Our target is a DUF3574 domain-containing protein from bacteria, and the binder is a nanobody. Residues are numbered sequentially along each chain shown.

Target sequence: MATRPNAIKATLFFPLFDNDGNPFDQETWRWWQREMKRLDVDFSELGLAGGAWRGQKDRCRWIMTVIREEKLTEIREFLREARTRFGQTVMYLDYHPVFLDLVK

Starting nanobody sequence: QVQLQESGGGLVQPGGSLRLSCAASGDISSILGVGWYRQSPGKQRELVATIYGEDLALHVYSVKGRFTISRENAKNAWYLQMNSLKPEDTGVYYCHANLYTGGDSWGQGTQVTVSS

Here is the predicted structure of the unmutated complex.
């Protein structure tokens, strides 16, 4: 029985266009697909979000996951590499602890 | 350009199953991923699931465990397997293609009705 938070709910955004308004090439998205799969966490996509964190017009893929806390380090490492691949100054990550019960 | 055609909708009882199909034609190599949206009467379209490439599938929590998005390997077809259907799942289901160019394409929709 969970009497304290035992999981993390995290939100990630990935831009559709670079800072010049150009689409990213296919190799960038193939890398993204491989990395998302390699992380082996249960990601959900919530749709497209407008107004990137830097106030740009850019739309972003809105990704959410509920993970064990130890996975957060892997998510950060992934986002550090994604920052370079997507040519961004920063990559968005927010998270908060949750009580996760798997009710049967 | 990419053209999408849905099929497989229909009337089904609660607890039943349906399999939706999305066939794509045109510039298939431009497709980054395919998603299914649904629109209930009086509501906006909402994303249900997306698959990128062959096997990166993402589902919203409300359908997780009940719906599975998949792609027929190396083919121009995508599927949404819908199990344990509920009346709340009633709506028009649209296939949507995300393109590497940043554009998109929509099918015309297929009706799913879950009713006794």
């Amino acid at each position: 029985m969970a009497t304290r938070p035992n999981a993390i709910k995290a939100t990630l955004f990935f831009p559709l266009f670079d800072n010049d308004g150009n689409p990213f090439d296919q190799e960038t998205w193939r890398w993204w697909q491989r990395e998302m799969k390699r992380l082996d966490v249960d990601f959900s996509e919530l749709g497209l979000a407008g107004g990137a964190w830097r106030g740009q017009k850019d739309r972003c893929r809105w990704i959410m996951t509920v993970i064990r806390e130890e996975k957060l380090t892997e998510i950060r490492e992934f986002l550090r590499e994604a920052r370079t691949r997507f040519g961004q100054t920063v990559m968005y990550l927010d998270y908060h602890p949750v009580f996760l019960d798997l009710v049967k | 350009q990419v053209q999408l055609q849905e099929s497989g909708g229909g009337l089904v009882q609660p607890g039943g199953s349906l399999r939706l199909s999305c066939a794509a034609s045109g510039d298939i190599s431009s497709i980054l991923g395919v998603g299914w949206y649904r629109q209930s009467p009086g509501k906006q379209r909402e994303l249900v699931a997306t698959i990128y490439g062959e096997d990166l599938a993402l589902h919203v929590y409300s359908v997780k465990g009940r719906f599975t998005i998949s792609r027929e390997n190396a083919k121009n077809a995508w599927y949404l397997q819908m199990n344990s259907l509920k009346p709340e799942d009633t709506g028009v289901y649209y296939c949507h293609a995300n393109l590497y160019t940043g554009g998109d394409s929509w099918g015309q929709g297929t009706q799913v009705t879950v009713s006794s």

Every structure and every binding effect in this talk is a computed estimate, not a measurement, and would need experiments to confirm it.

## Design 1: position 101

The first change is threonine 101 to isoleucine, in the nanobody's third CDR loop. The threonine makes only marginal contact with the target's Phe17 and Pro23, both in loops. Isoleucine is similar in size but swaps a hydroxyl for hydrocarbon.

By the model, this design is much less likely to bind, so the starting nanobody remains the running best. The model can't place the changed complex with confidence, so there are no new contacts to interpret, and the old ones were too slim to explain so large a drop.

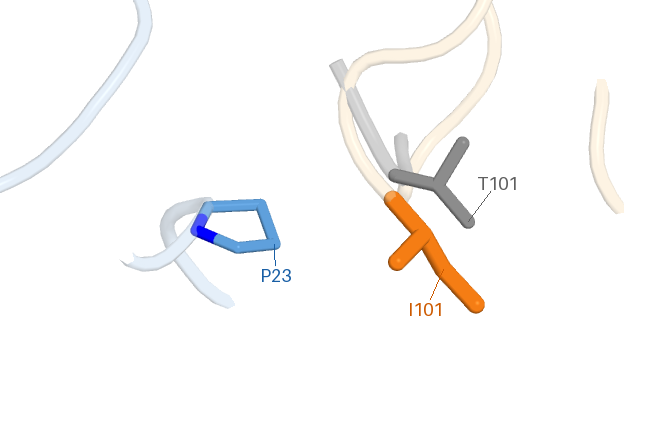
Threonine 101 to isoleucine near the target's Pro23, with the old side chain in gray, the new one in orange and the target's residue in blue; the variant is laid onto the earlier design's pose. In every panel, a dashed line is a polar contact in that particular model; the text counts only contacts that most of the models share.

## Design 2: position 100

One residue back in the same loop, the change is tyrosine 100 to valine. The tyrosine lies against the target's Gln26 and Trp29, neighbors on a helix. Valine is smaller and has no aromatic ring.

The change is predicted to destabilize the complex, and the running best stays put. Val100 still touches Gln26 but no longer reaches Trp29. Elsewhere, the backbone of the nanobody's Ser29 gains a hydrogen bond to Gln26, while Asp55 loses its backbone hydrogen bond to Lys37 and Tyr61 loses Met64 and Val66. A likely reason is the missing ring, which had an aromatic partner in Trp29.

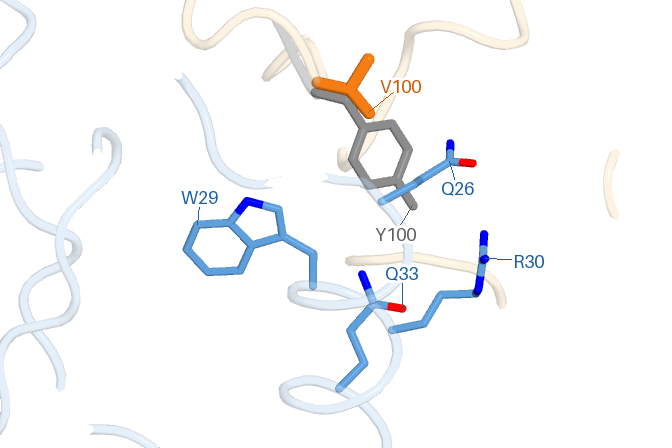
Tyrosine 100 to valine, beside the target's Gln26, Trp29, Arg30 and Gln33.

## Design 3: position 98

Now asparagine 98 to aspartate, still in the third CDR loop. The asparagine just grazes Arg61, on a target strand. Aspartate is almost the same size but carries a negative charge, and Arg61 is positive.

This design is less likely to bind, by the model, and is not carried forward. The expected salt bridge between Asp98 and Arg61 does form in the predicted structure. Meanwhile, the nanobody's Thr50 and Tyr52 both lose hydrogen bonds to the target's Glu45. Perhaps the new charge pair doesn't repay those losses.

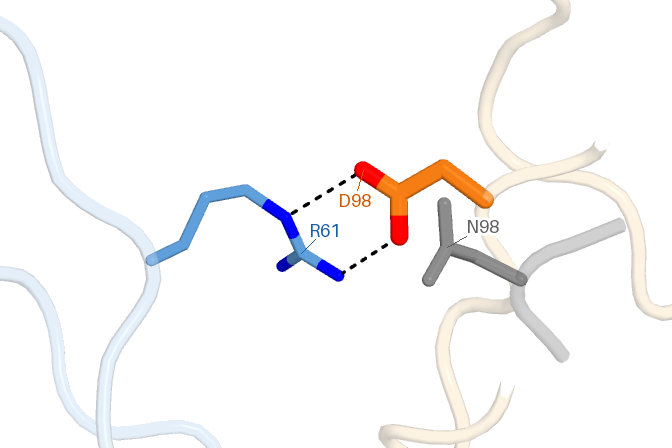
Asparagine 98 to aspartate, facing the target's Arg61.

## Design 4: position 100

Back to tyrosine 100, this time to lysine. The ring that rests on Gln26 and Trp29 gives way to a long, flexible chain with a positive charge at its end.

The model predicts a strongly destabilized complex, and the running best is unchanged. No reliable placement emerges, so the fate of the Trp29 contact can't be read. Lysine offers no aromatic surface to Trp29, and its charge may sit poorly with Arg30 nearby.

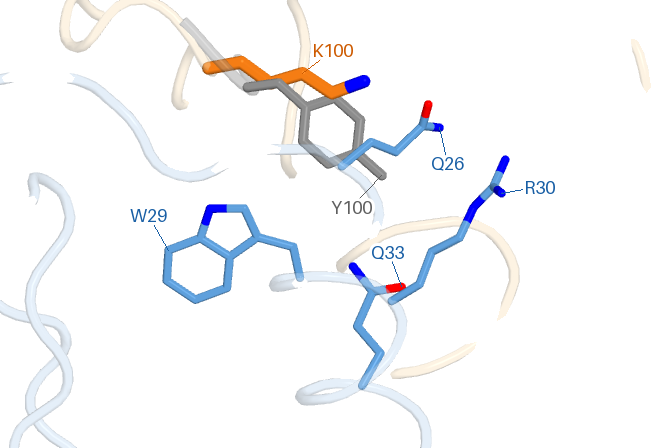
Tyrosine 100 to lysine, beside the target's Gln26, Trp29, Arg30 and Gln33.

## Design 5: position 50

We move to the second CDR loop for threonine 50 to leucine. The threonine hydrogen-bonds to the target's Glu45, a negatively charged strand residue. Leucine is larger and purely hydrophobic.

By the model, this nanobody is much less likely to bind, and the threonine stays. The predicted pose is too uncertain to yield contacts. Still, a leucine side chain can't hydrogen-bond to Glu45, and that is a reasonable suspect.

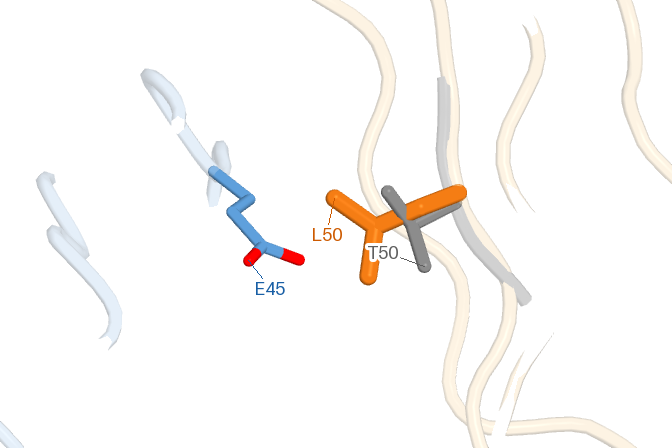
Threonine 50 to leucine near the target's Glu45, with the variant laid onto the earlier design's pose.

## Design 6: position 100

Here tyrosine 100 becomes isoleucine. It is a little larger than valine, so it could in principle recover more of the surface around Gln26 and Trp29.

The prediction is a much less stable complex, and the running best holds. Ile100 makes only slight contact with Pro23 and Phe24, and the contacts with Gln26 and Trp29 are gone. Asp55 again loses its backbone hydrogen bond to Lys37, and Tyr61 again lets go of Met64 and Val66. Greasiness alone does not seem to replace the aromatic ring.

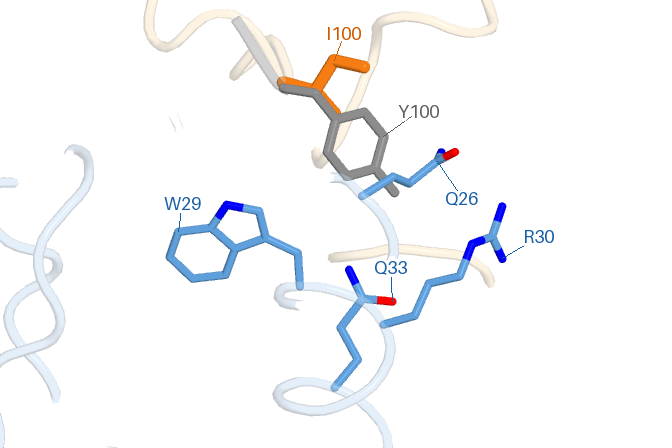
Tyrosine 100 to isoleucine, beside the target's Gln26, Trp29, Arg30 and Gln33.

## Design 7: position 98

Asparagine 98 returns, now changed to tryptophan. The small polar side chain, with its faint touch on Arg61, is replaced by the largest aromatic one.

This design is more likely to bind, by the model, and becomes the running best, so tryptophan 98 is carried forward. Trp98 now rests against Leu16, in a loop, and Leu48, on a strand. Tyr61 gives up its contact with Val66. The likely gain is hydrophobic surface covered by a large side chain, which asparagine could not supply.

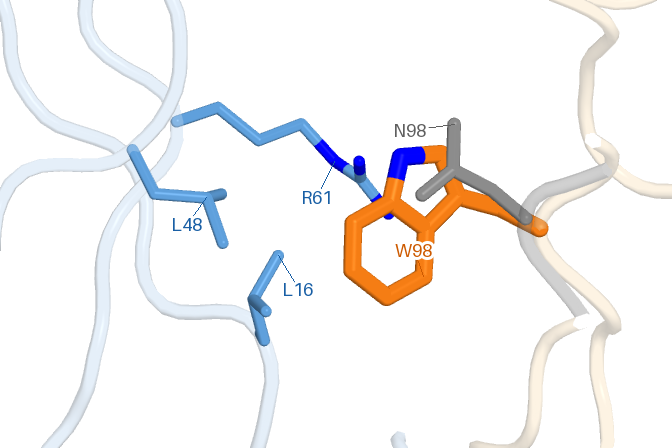
Asparagine 98 to tryptophan, near the target's Leu16, Leu48 and Arg61.

## Design 8: position 100

With tryptophan 98 in place, tyrosine 100 is changed to methionine. The tyrosine still contacts Gln26 and Trp29; methionine is long, flexible and hydrophobic, but not aromatic.

The complex is predicted to be strongly destabilized, and tyrosine 100 remains. The model finds no dependable arrangement to inspect. The result fits the idea that this spot calls for a ring, not just hydrophobic length.

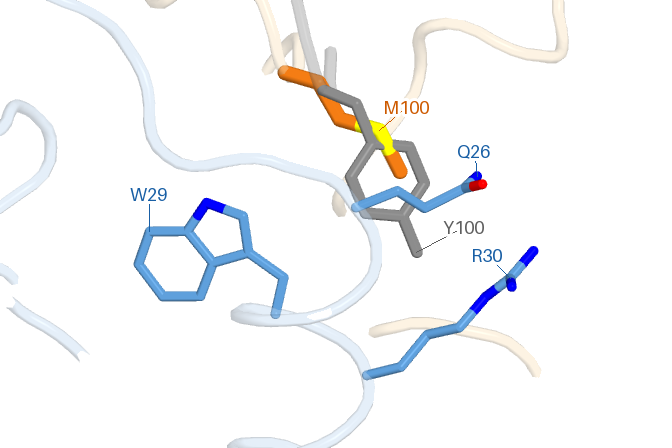
Tyrosine 100 to methionine, beside the target's Gln26, Trp29 and Arg30.

## Design 9: position 100

The same tyrosine now goes to serine. That keeps a hydroxyl but removes the whole ring lying on Gln26 and Trp29.

This one is much less likely to bind, by the model, and the running best stands. Its pose is not trustworthy enough to list contacts. Serine is probably too small to cover the surface that tyrosine covers.

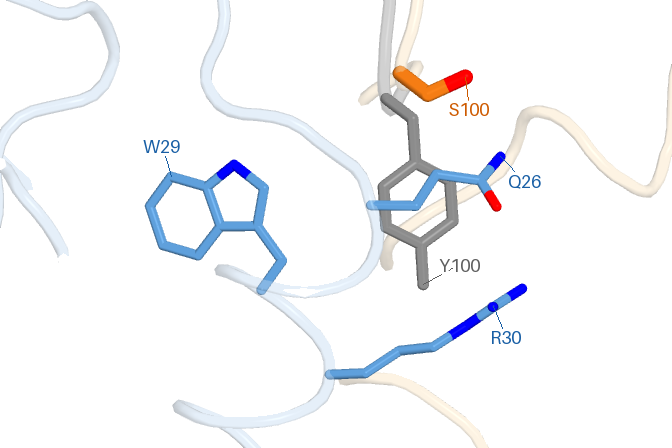
Tyrosine 100 to serine near the target's Gln26, Trp29 and Arg30, with the variant laid onto the earlier design's pose.

## Design 10: position 52

In the second CDR loop, tyrosine 52 is changed to glutamate. This tyrosine is busy: it lies against Trp32, Gln33, Glu45 and Arg61, and hydrogen-bonds to both Glu45 and Arg61. Glutamate could pair with the arginine, but it also brings a negative charge toward Glu45.

The change is predicted to destabilize the complex severely, so the tyrosine is kept. The model settles on no clear pose. Repulsion from Glu45, together with the lost aromatic surface, is a plausible cause.

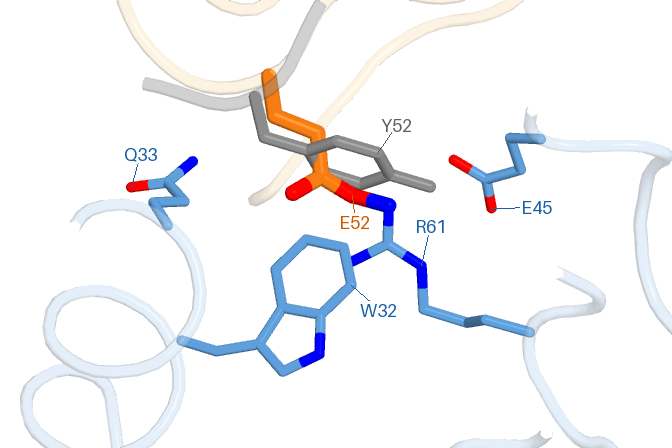
Tyrosine 52 to glutamate, among the target's Trp32, Gln33, Glu45 and Arg61.

## Design 11: position 55

Aspartate 55, also in the second CDR loop, is changed to serine. The aspartate touches Lys37, on a target helix, and its backbone hydrogen-bonds to that lysine. Serine is shorter and uncharged.

By the model, binding becomes much less likely, and the running best does not move. The placement is again too uncertain to read. Losing a negative charge beside a positive lysine may contribute.

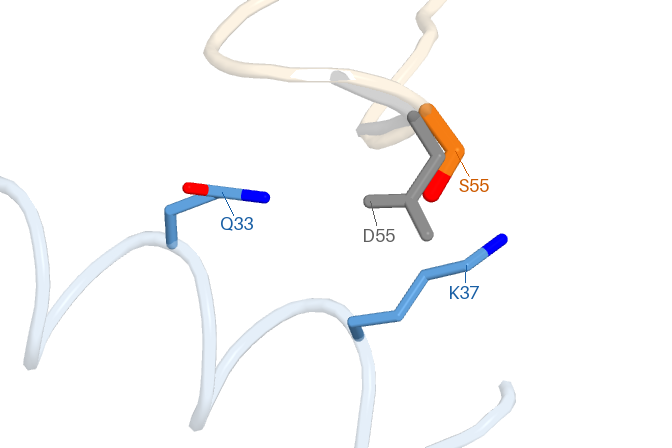
Aspartate 55 to serine near the target's Gln33 and Lys37, with the variant laid onto the earlier design's pose.

## Design 12: position 58

Next is leucine 58 to asparagine, in the same loop. The leucine lies against Phe43, Ser44 and Glu45, where a target loop runs into a strand. Asparagine is similar in size, but polar.

The model expects a much weaker complex, and leucine 58 stays. With no confident structure, the new contacts are unknown. A polar side chain is probably a poorer partner for Phe43.

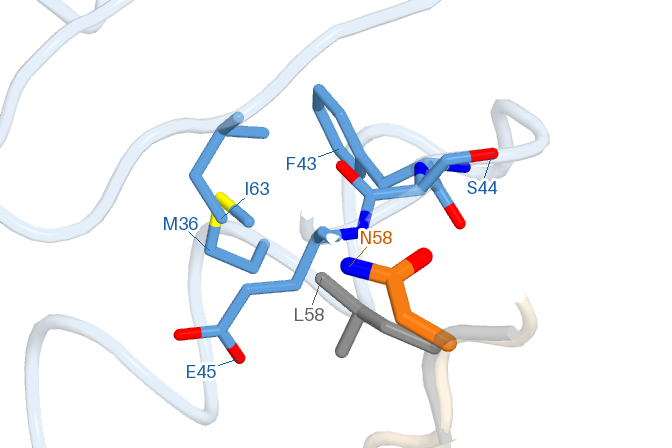
Leucine 58 to asparagine near the target's Met36, Phe43, Ser44, Glu45 and Ile63, with the variant laid onto the earlier design's pose.

## Design 13: position 57

Alanine 57 to tryptophan puts a very large side chain where there was a tiny one. The alanine only brushes Phe43.

This design is much less likely to bind, by the model, and is set aside. Despite its size, Trp57 makes only light contact with Lys37 and Phe43. One inference is that the added bulk is hard to accommodate and earns little in return.

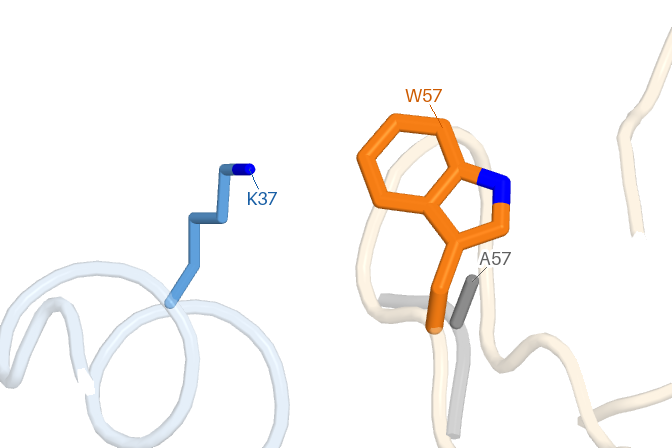
Alanine 57 to tryptophan, near the target's Lys37.

## Design 14: position 59

At the end of the second CDR loop, histidine 59 is changed to lysine. The histidine's recorded contact is a backbone hydrogen bond to Ser44, so its side chain has no clear role.

The complex is predicted to be less stable, and the histidine is retained. Lys59 does gain contacts: it lies against Asp42 and Ser44, and its backbone pairs with the backbones of Phe43 and Glu45. But the nanobody's Lys64 loses its salt bridge with Asp42 and its hydrogen bond to Ser44. Two positive lysines near one aspartate may get in each other's way.

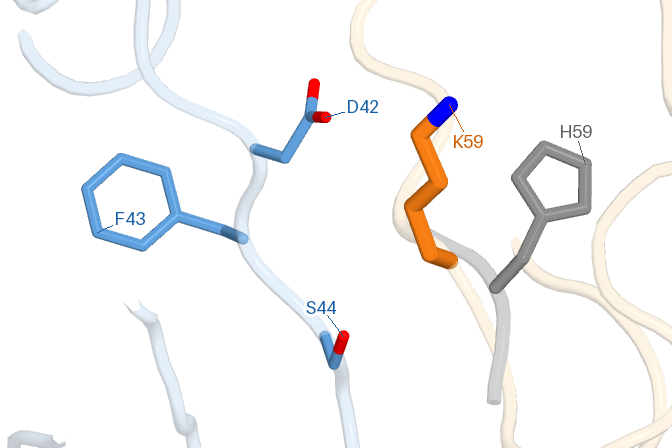
Histidine 59 to lysine, near the target's Asp42, Phe43 and Ser44.

## Design 15: position 104

Aspartate 104 to glutamate keeps the charge and lengthens the side chain slightly. It sits in the third CDR loop and has no steady contact with the target.

This change is predicted to stabilize the complex, and glutamate 104 joins the running best. Glu104 doesn't contact the target either. The one new contact is elsewhere, between Tyr61 and Ser44, and the contacts don't really explain the improvement.

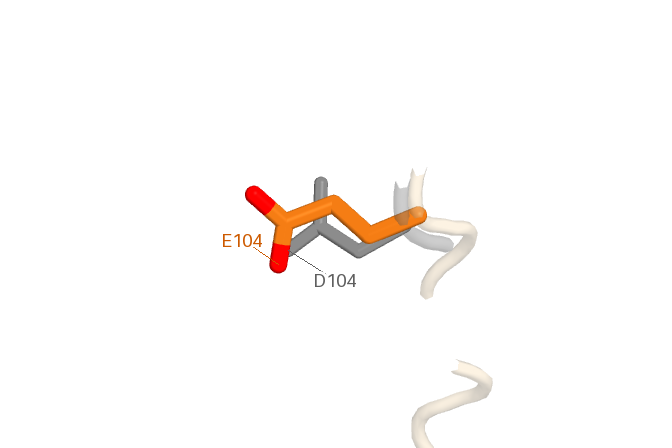
Aspartate 104 to glutamate, with no target residue close enough to be drawn.

## Design 16: position 100

Tyrosine 100 is tested once more, as leucine, against a running best that now holds tryptophan 98 and glutamate 104. The tyrosine's partners are still Gln26 and Trp29.

By the model, this nanobody is much less likely to bind, and the running best is unaltered. Leu100 keeps Gln26 but loses Trp29. Leu56 picks up Lys37, while Tyr61 drops Ser44. Once more, a missing aromatic partner for Trp29 is the simplest reading.

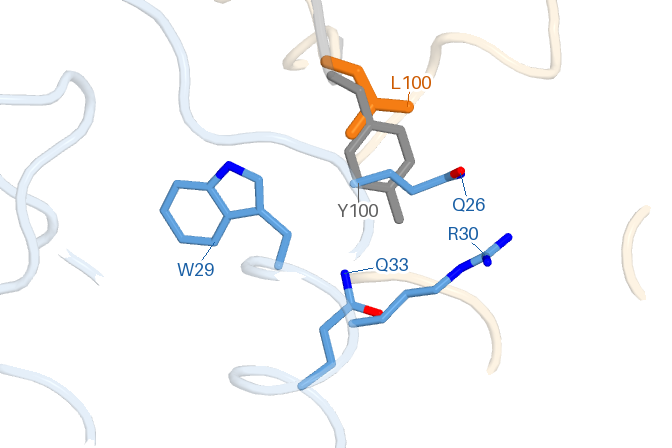
Tyrosine 100 to leucine, beside the target's Gln26, Trp29, Arg30 and Gln33.

## Design 17: position 50

Threonine 50 now becomes asparagine. The threonine hydrogen-bonds to Glu45, and asparagine is also polar and uncharged, with an amide in place of the hydroxyl.

The model rates this design more likely to bind, and asparagine 50 is carried forward. Asn50 keeps the hydrogen bond to Glu45, and the backbone of His59 gains one with the backbone of the same residue. In exchange, Leu47 loses Gly47 and Leu58 loses Ser44. An amide may simply suit the charged Glu45 well.

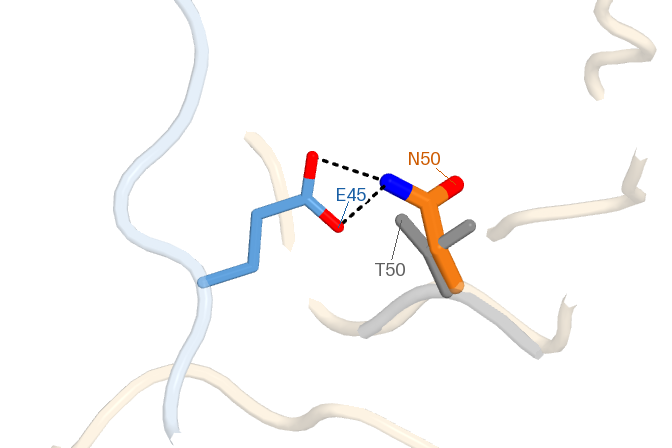
Threonine 50 to asparagine, facing the target's Glu45.

## Design 18: position 56

Leucine 56 to valine trims a hydrophobic side chain in the second CDR loop. The leucine reaches Trp32, Gln33 and Met36, all on a target helix.

The shorter side chain is predicted to destabilize the complex, and leucine 56 stays. Val56 keeps only Gln33. Asp55 gains a salt bridge with Lys37, and Leu58 gains Met36 and Ser44, yet these don't make up the difference. The loss of hydrophobic contact with Trp32 and Met36 is the probable cause.

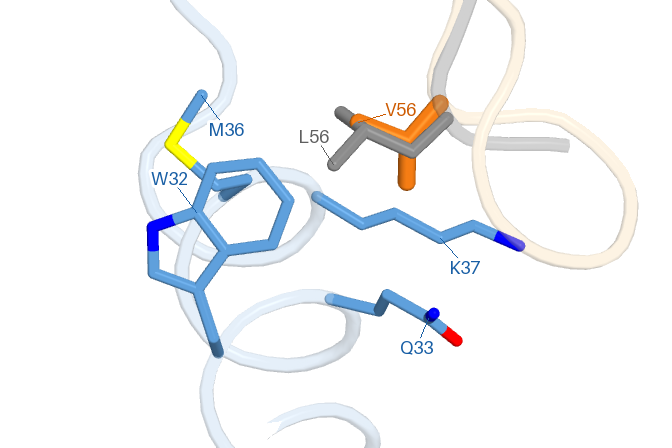
Leucine 56 to valine, near the target's Trp32, Gln33, Met36 and Lys37.

## The final design

The overall best is the running best from design 17, with tryptophan 98, glutamate 104 and asparagine 50. By the model, it is much more likely to bind than the starting nanobody.

Final nanobody sequence: QVQLQESGGGLVQPGGSLRLSCAASGDISSILGVGWYRQSPGKQRELVANIYGEDLALHVYSVKGRFTISRENAKNAWYLQMNSLKPEDTGVYYCHAWLYTGGESWGQGTQVTVSS

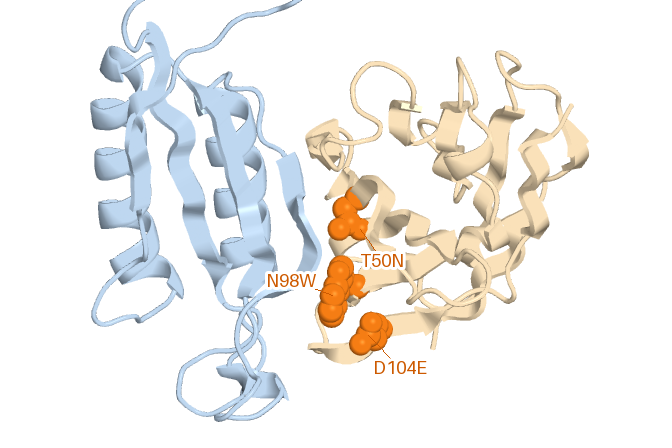
The whole final complex, with the target in pale blue, the nanobody in pale orange, and the side chains that differ from the start shown as orange spheres.

## What this target wants from a binder

The predictions favor an aromatic side chain at nanobody position 100, against the target's Gln26 and Trp29. Valine, isoleucine, leucine, methionine, lysine and serine all do worse there, though no other aromatic was tried. At 98, they favor broad hydrophobic surface over Leu16 and Leu48, ahead of a salt bridge to Arg61.

Glu45 is best met by uncharged polar groups: asparagine at 50, with tyrosine at 52. Leucine at 50 and glutamate at 52 both fare badly. Leucine suits 56 and 58, where it covers Trp32, Met36 and Phe43. Aspartate at 55 suits Lys37.

The predictions also advise against bulk at 57, and against a second lysine at 59 that may disturb the pairing of Lys64 with Asp42. Glutamate at 104 helps for reasons the contacts don't show. Leu32, Leu47, Tyr61 and Lys64 also touch the target, but were never varied, so their importance remains open.